Side chain choices for a minibinder against a flavin reductase-like protein

The target is a flavin reductase-like domain-containing protein from Verrucomicrobiota, and the sequence here may be just one domain of it. The binding site spans a helix, parts of strands and several loops.

Target sequence: MDIDRIGAALGKIPSGVFIATSILEGEEIGMLASFVEQAGFNPPTISAAIGVDRRLNQAVEESGMIGINILGEEDGRLMRPFNQQENRSPFASLELEDNEYNLPQLTEALAFLACKITGKIEGGDHIIYAAEVVDGILNDPSSSPMVRVRKNGFQY

Starting 85-residue minibinder: GRRERERQEFNERDARQAFKDAKETLEFLKSVDDDPQRKKDLEEDLEKLLKEDPDEDPAKYLRKIDFSIWEISDYLFDLEIRLRQ

The predicted pose of the binder on its target:
Amino acid sequence: MDIDRIGAALGKIPSGVFIATSILEGEEIGMLASFVEQAGFNPPTISAAIGVDRRLNQAVEESGMIGINILGEEDGRLMRPFNQQENRSPFASLELEDNEYNLPQLTEALAFLACKITGKIEGGDHIIYAAEVVDGILNDPSSSPMVRVRKNGFQY
Amino acid sequence: GRRERERQEFNERDARQAFKDAKETLEFLKSVDDDPQRKKDLEEDLEKLLKEDPDEDPAKYLRKIDFSIWEISDYLFDLEIRLRQ
């Protein structure tokens, strides 16, 4: 396998930037994610791939729910707490909105999707969740989503 | 409008702060006792960003820095996992 050629091609798959969230025994769990994609209309469905070693997986597995906060292109401020080395309280500086799903929802994000897990695929370096969107909101219709294109698709 | 202007002012401040924080991140990354090509590439990318002016297009600069820091954080997380094994 030609890793350099394949990595260059994989890196051209553009992605959004998201804060994926859930709850684990009352603790708000969140992380930066980019492997989120719409996967169906009826029911409205997304896929979300999360690295196998991430704490979010335990929260998602136990709650059965995942929150997807979609970041706008000028929302680097929301990104930074999740991007810091060893930040145990990334939500402390952020404004959260209450919802009936008990999912951390960033008030200032471009949009939010509350999702119920309906299946998963394991075996690689990520767990790939399938999830039905059960609720959502667009907070800022005038903003563009943050889009990322990587140089090497074998890395974040 | 007023909302857009306030967002621009926050981005200017955050980009300057991110520039300062990135210098510390680069120094830490260089101190890590590991020498894969990935680490070298991350150092070079961040060094290039630190030569750019954070005031020219603060929102764009902030995105570029945040993506670089994301890659570095992922590398450090992966290193931590390897060292546990």

On the target, V17, L32, A33, M79 and M146 form a nonpolar patch. The site also holds positive residues (R54, R77, R80, R148, K151) and negative ones (D53, E73, E74, E86). The binder meets it mainly through helix 3, with help from helices 1 and 2.

All structures and outcomes here are computed predictions, not measurements. Each variant is compared with the reference, the best design so far, which at first is the starting design.

Q: What does E71→W + L76→T do in helix 3?

A: Predicted affinity is much lower. In the reference, binder E71 forms a salt bridge with target R148 and touches target Y156, while binder L76 rests against target Q85. The variant cannot be placed reliably, so its contacts are unknown. Trading a charge pair for a bulky ring may be costly, but neither edit is tested alone.

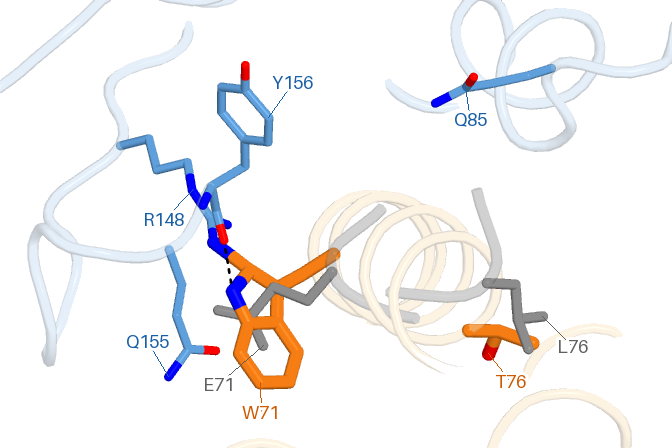
E71→W + L76→T near target Q85, R148, Q155 and Y156, with old side chains gray, new ones orange and target residues blue. Only one of the repeated predictions is pictured each time, with dashes for its possible hydrogen bonds; the text goes by what most predictions agree on, which may be fewer bonds.

Q: How does D74→E, also in helix 3, fare?

A: Predicted affinity is higher, and this becomes the reference. Both side chains touch target Y156, but glutamate adds a salt bridge to target R54, probably because its extra carbon brings the charge within reach. Elsewhere, binder R38 gains hydrogen bonds to target Q155 and Y156, while binder L62 and W70 lose their contacts with target G76 and N83, respectively.

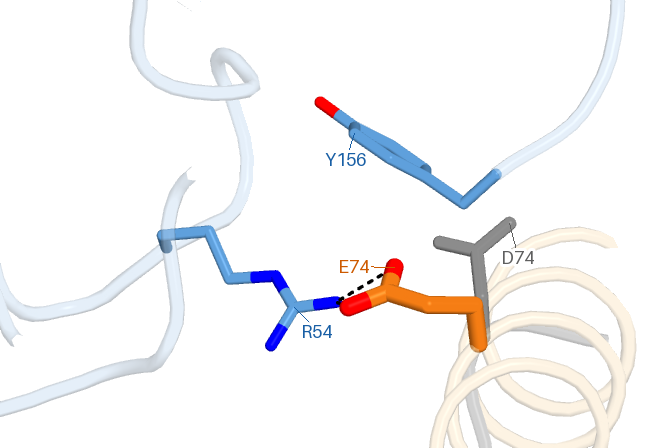
D74→E with target R54 and Y156.

Q: What about F67→Y, in the same helix?

A: It lowers predicted affinity. Binder F67 lies against target V17, M79, M146 and R148. Tyrosine keeps both methionine contacts and hydrogen bonds to the backbone of target V147, but loses the other two. The new bond apparently does not repay putting a hydroxyl in this largely nonpolar spot.

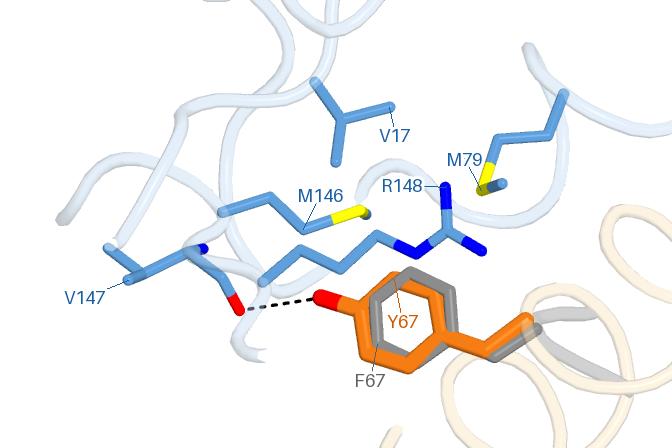
F67→Y among target V17, M79, M146, V147 and R148.

Q: What comes of F28→T + R38→M + I81→D, one edit in each helix?

A: The variant has lower predicted affinity. Binder position 28 makes no lasting target contact either way. Binder M38 still touches target Q155 but loses arginine's hydrogen bonds. Binder I81 rests against target D53, so aspartate there brings two negative charges together. Repulsion and the missing bonds could both contribute.

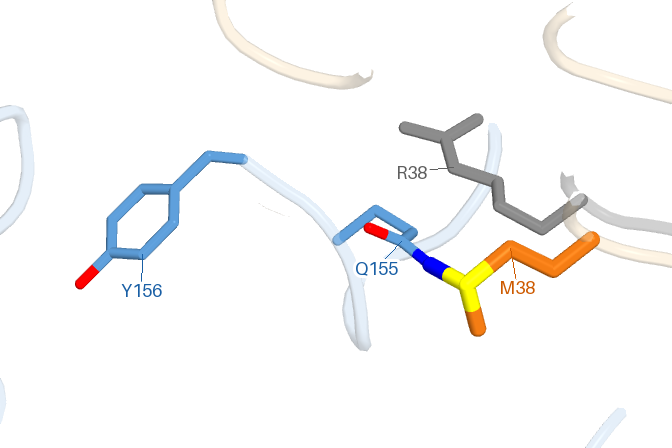
R38→M beside target Q155 and Y156.

Q: How does D66→Y + I69→M in helix 3 compare?

A: Predicted affinity is higher, and both edits carry forward. Binder Y66 gives up aspartate's salt bridge to target R80 but still covers target G76, M79 and R80. Binder position 69 touches target N83 as before. Binder D14, Q17 and L62 now meet target R77, R80 and G76, respectively, suggesting that the ring helps the binder settle against the target's helix.

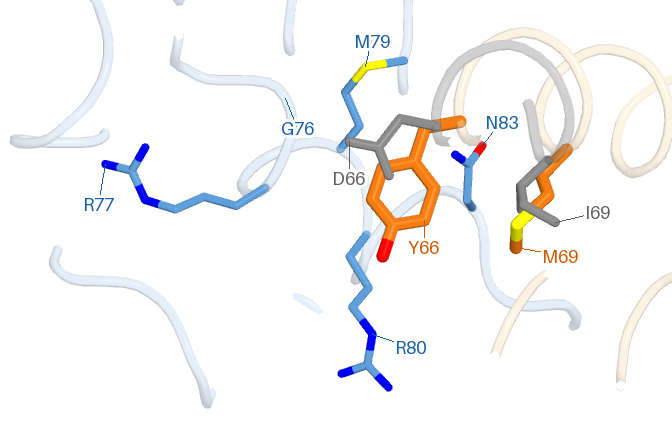
D66→Y + I69→M with target G76, R77, M79, R80 and N83.

Q: What happens with F10→R + M69→I + E71→S, in helices 1 and 3?

A: With higher predicted affinity, this becomes the reference. Binder S71 replaces the salt bridge to target R148 with hydrogen bonds to that residue and the backbone of target Y156. Binder F67 also gains a backbone hydrogen bond to target R148, so the small serine may allow a closer fit. The restored binder I69 still touches target N83. Binder R10 reaches target R77 despite their like charges, where phenylalanine had no steady partner. Credit cannot be divided among the edits.

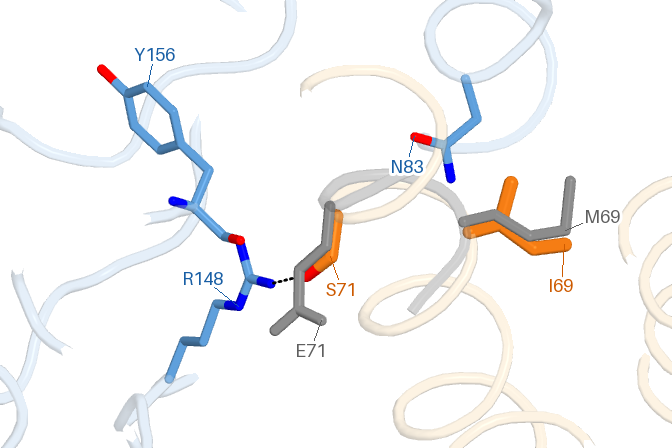
E71→S + M69→I with target N83, R148 and Y156.

Q: And R7→Q + R10→K + R38→K + L62→R, across all three helices?

A: Predicted affinity is far lower. Binder Q7 loses the salt bridge to target E74, and binder K10 keeps a like charge near target R77 without arginine's packing. Binder K38 still touches target Q155, and binder R62 keeps the contact with target G76 while adding a salt bridge and hydrogen bond to target E74. Losses along helix 1 may outweigh those gains.

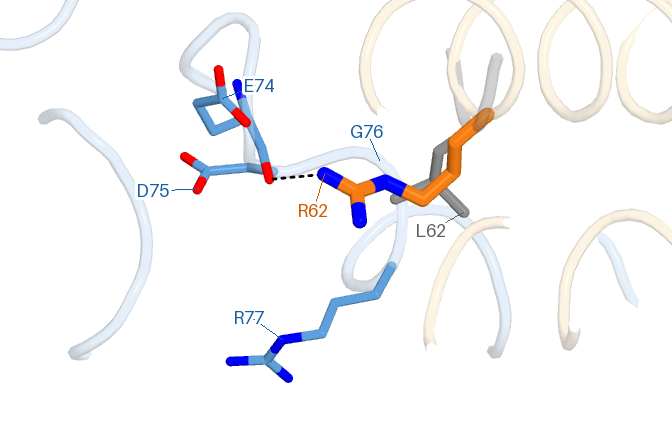
L62→R near target E74, D75, G76 and R77.

Q: What is the effect of A59→R + S73→Y + E74→L in helix 3?

A: The result is much lower predicted affinity. Binder L74 stays against target Y156 but cannot pair with target R54. Replacing side chains that only graze the target, binder R59 forms a salt bridge with target E74 and binder Y73 leans on target N83 and Q85. However, binder R63 and L76 lose target E73 and Q85. The missing charge pair and added bulk are both plausible causes.

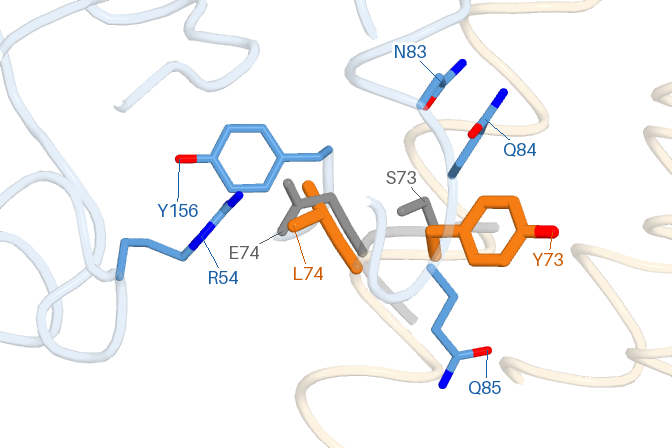
S73→Y + E74→L with target R54, N83, Q85 and Y156.

Q: How does helix 3 respond to R63→W + E74→K + L76→M + F77→D?

A: Predicted affinity falls sharply. Binder W63 still packs against the target but loses arginine's hydrogen bond to the backbone of target E73. Binder K74 faces target R54 with a like charge, probably turning attraction into repulsion. Binder M76 loses target Q85, and binder D77 gives up the ring's contacts with target D53 and R54.

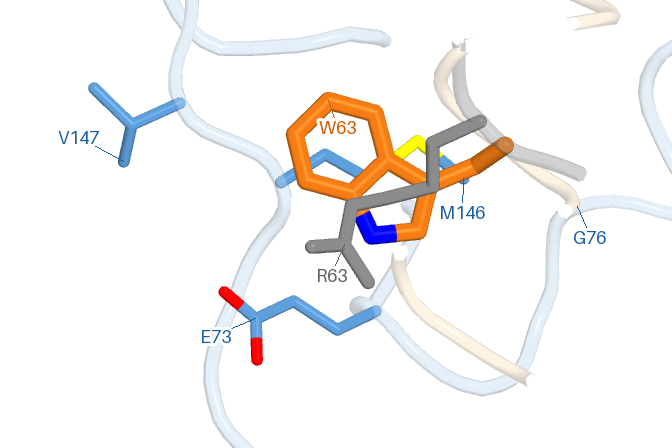
R63→W with target E73, G76, M146 and V147.

Q: What does Q17→E + I81→K do, in helices 1 and 3?

A: Predicted affinity is lower. Both positions go from simple packing to salt bridges, binder E17 with target R80 and binder K81 with target D53. Binder R10 and L76 lose their packing against target R77 and Q85, but the contacts do not clearly explain the result.

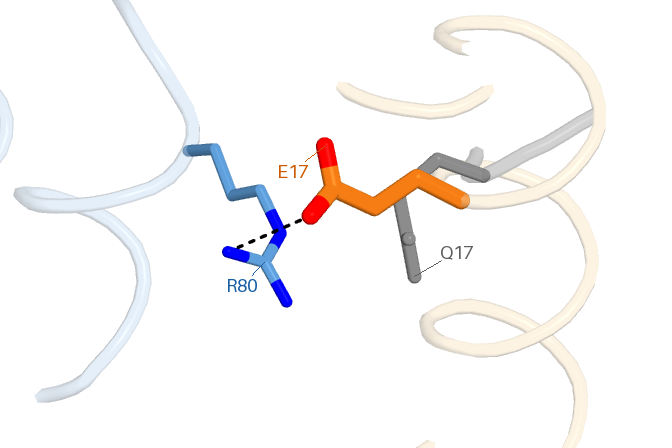
Q17→E beside target R80.

Q: What about N11→L in helix 1?

A: Predicted affinity is about the same, so the reference stays. A hydrogen bond to target E74 gives way to packing against that residue, apparently an even trade.

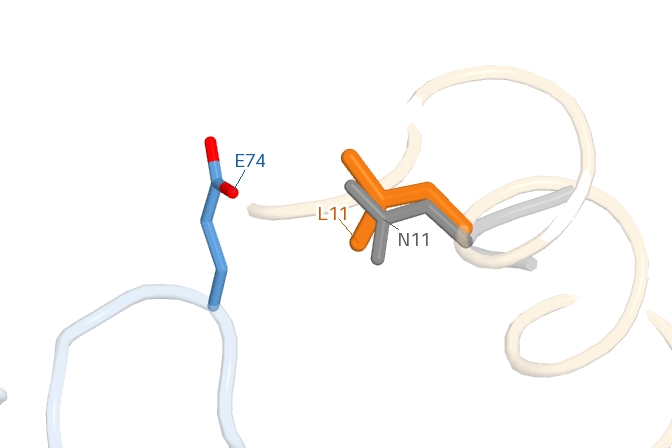
N11→L beside target E74.

Q: How does R10→D + Y66→L + F67→W, in helices 1 and 3, fare?

A: Its predicted affinity is far lower. In the reference, these positions touch target R77, the neighboring helix surface and the nonpolar patch. No dependable arrangement emerges for the variant. Tryptophan may be too large for the patch, or leucine may cover the helix poorly, but there are no contacts to check.

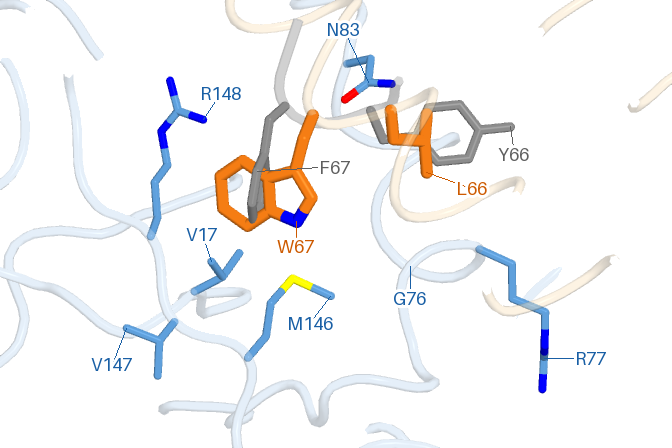
F67→W + Y66→L near target V17, G76, R77, N83, M146 and R148.

Q: What comes of N11→L + L62→A + Y66→F + F67→L, in the same two helices?

A: Predicted affinity is higher, and all four edits enter the reference. Binder F66 keeps target G76 and R80 while exchanging target M79 for R77. Binder L67 loses target V17 but holds target M79, M146 and R148, suggesting that a compact nonpolar side chain suffices. Binder A62 loses target G76, and binder L11 again trades its hydrogen bond for packing on target E74. Binder R10 and R38 gain hydrogen bonds to the target. N11→L was neutral alone, and the other edits are not isolated.

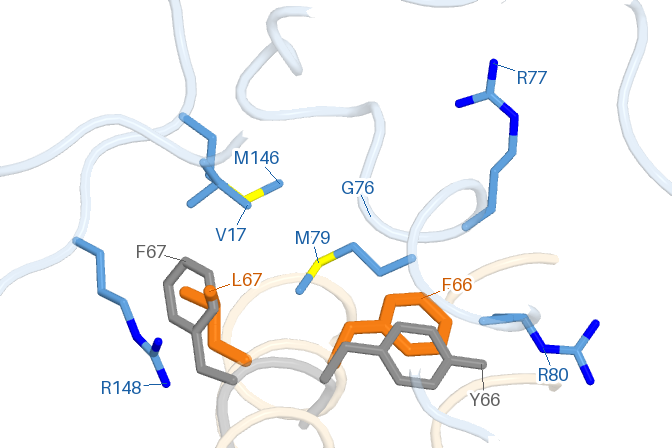
F67→L + Y66→F with target V17, G76, R77, M79, R80, M146 and R148.

Q: What does R38→S do in helix 2?

A: Predicted affinity is essentially unchanged, and the edit is not kept. Serine only brushes target Q155, losing arginine's hydrogen bonds to it and to the backbone of target Y156. Those bonds seem to add little, which makes I81→D a likelier cause of the earlier drop than R38→M.

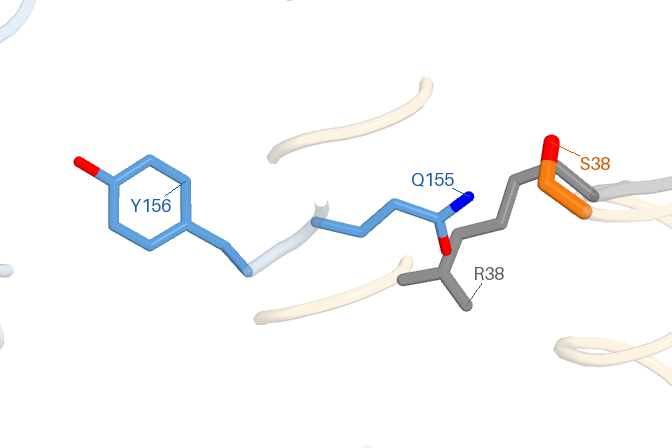
R38→S beside target Q155 and Y156.

Q: How does R7→M + L11→R in helix 1 compare?

A: Predicted affinity holds about level, and the reference stays. Binder M7 loses the salt bridge to target E74, while binder R11 adds one where leucine only packed. The charge pair moves one helical turn, and the changes plausibly cancel.

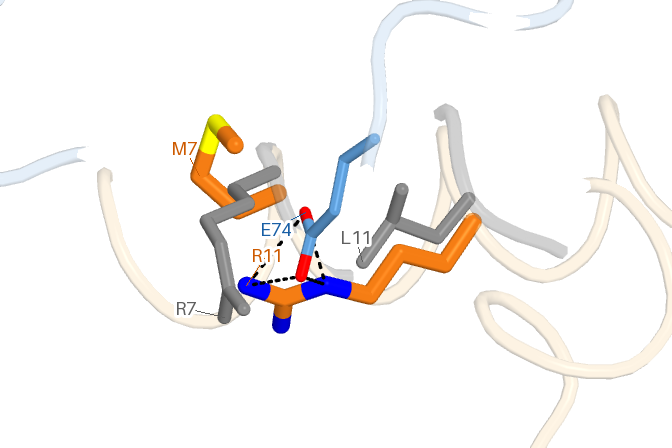
L11→R + R7→M with target E74.

The best design overall is the reference produced by N11→L + L62→A + Y66→F + F67→L. Relative to the start, it carries F10→R + N11→L + L62→A + D66→F + F67→L + E71→S + D74→E. Its predicted affinity is much higher, and its interface is modelled with confidence.

Final sequence: GRRERERQERLERDARQAFKDAKETLEFLKSVDDDPQRKKDLEEDLEKLLKEDPDEDPAKYARKIFLSIWSISEYLFDLEIRLRQ

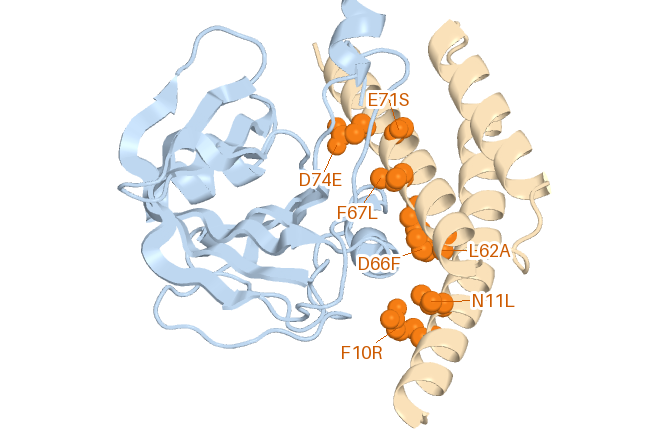
The final complex, with the target pale blue, the binder pale orange and side chains that differ from the start as orange spheres.

The predictions favor a binder whose helix 3 presents nonpolar side chains of the right size. Binder W70, never varied, spans the nonpolar patch. Leucine or phenylalanine suits binder position 67, and an aromatic ring at 66 suits the target's helix. Binder position 74 favors glutamate, which reaches target R54, and 71 appears to suit a small hydrogen-bonding residue beside target R148.

Around this core, the favored designs keep binder R63, L76, F77 and I81, plus an arginine at binder position 7 or 11 to pair with target E74. Binder position 38 looks tolerant. The predictions argue against tyrosine at binder position 67 and, less certainly because the edits came in groups, against tryptophan at 67 or 71, leucine or lysine at 74, and a charge at 81. They give little support to adding salt bridges at the expense of existing packing.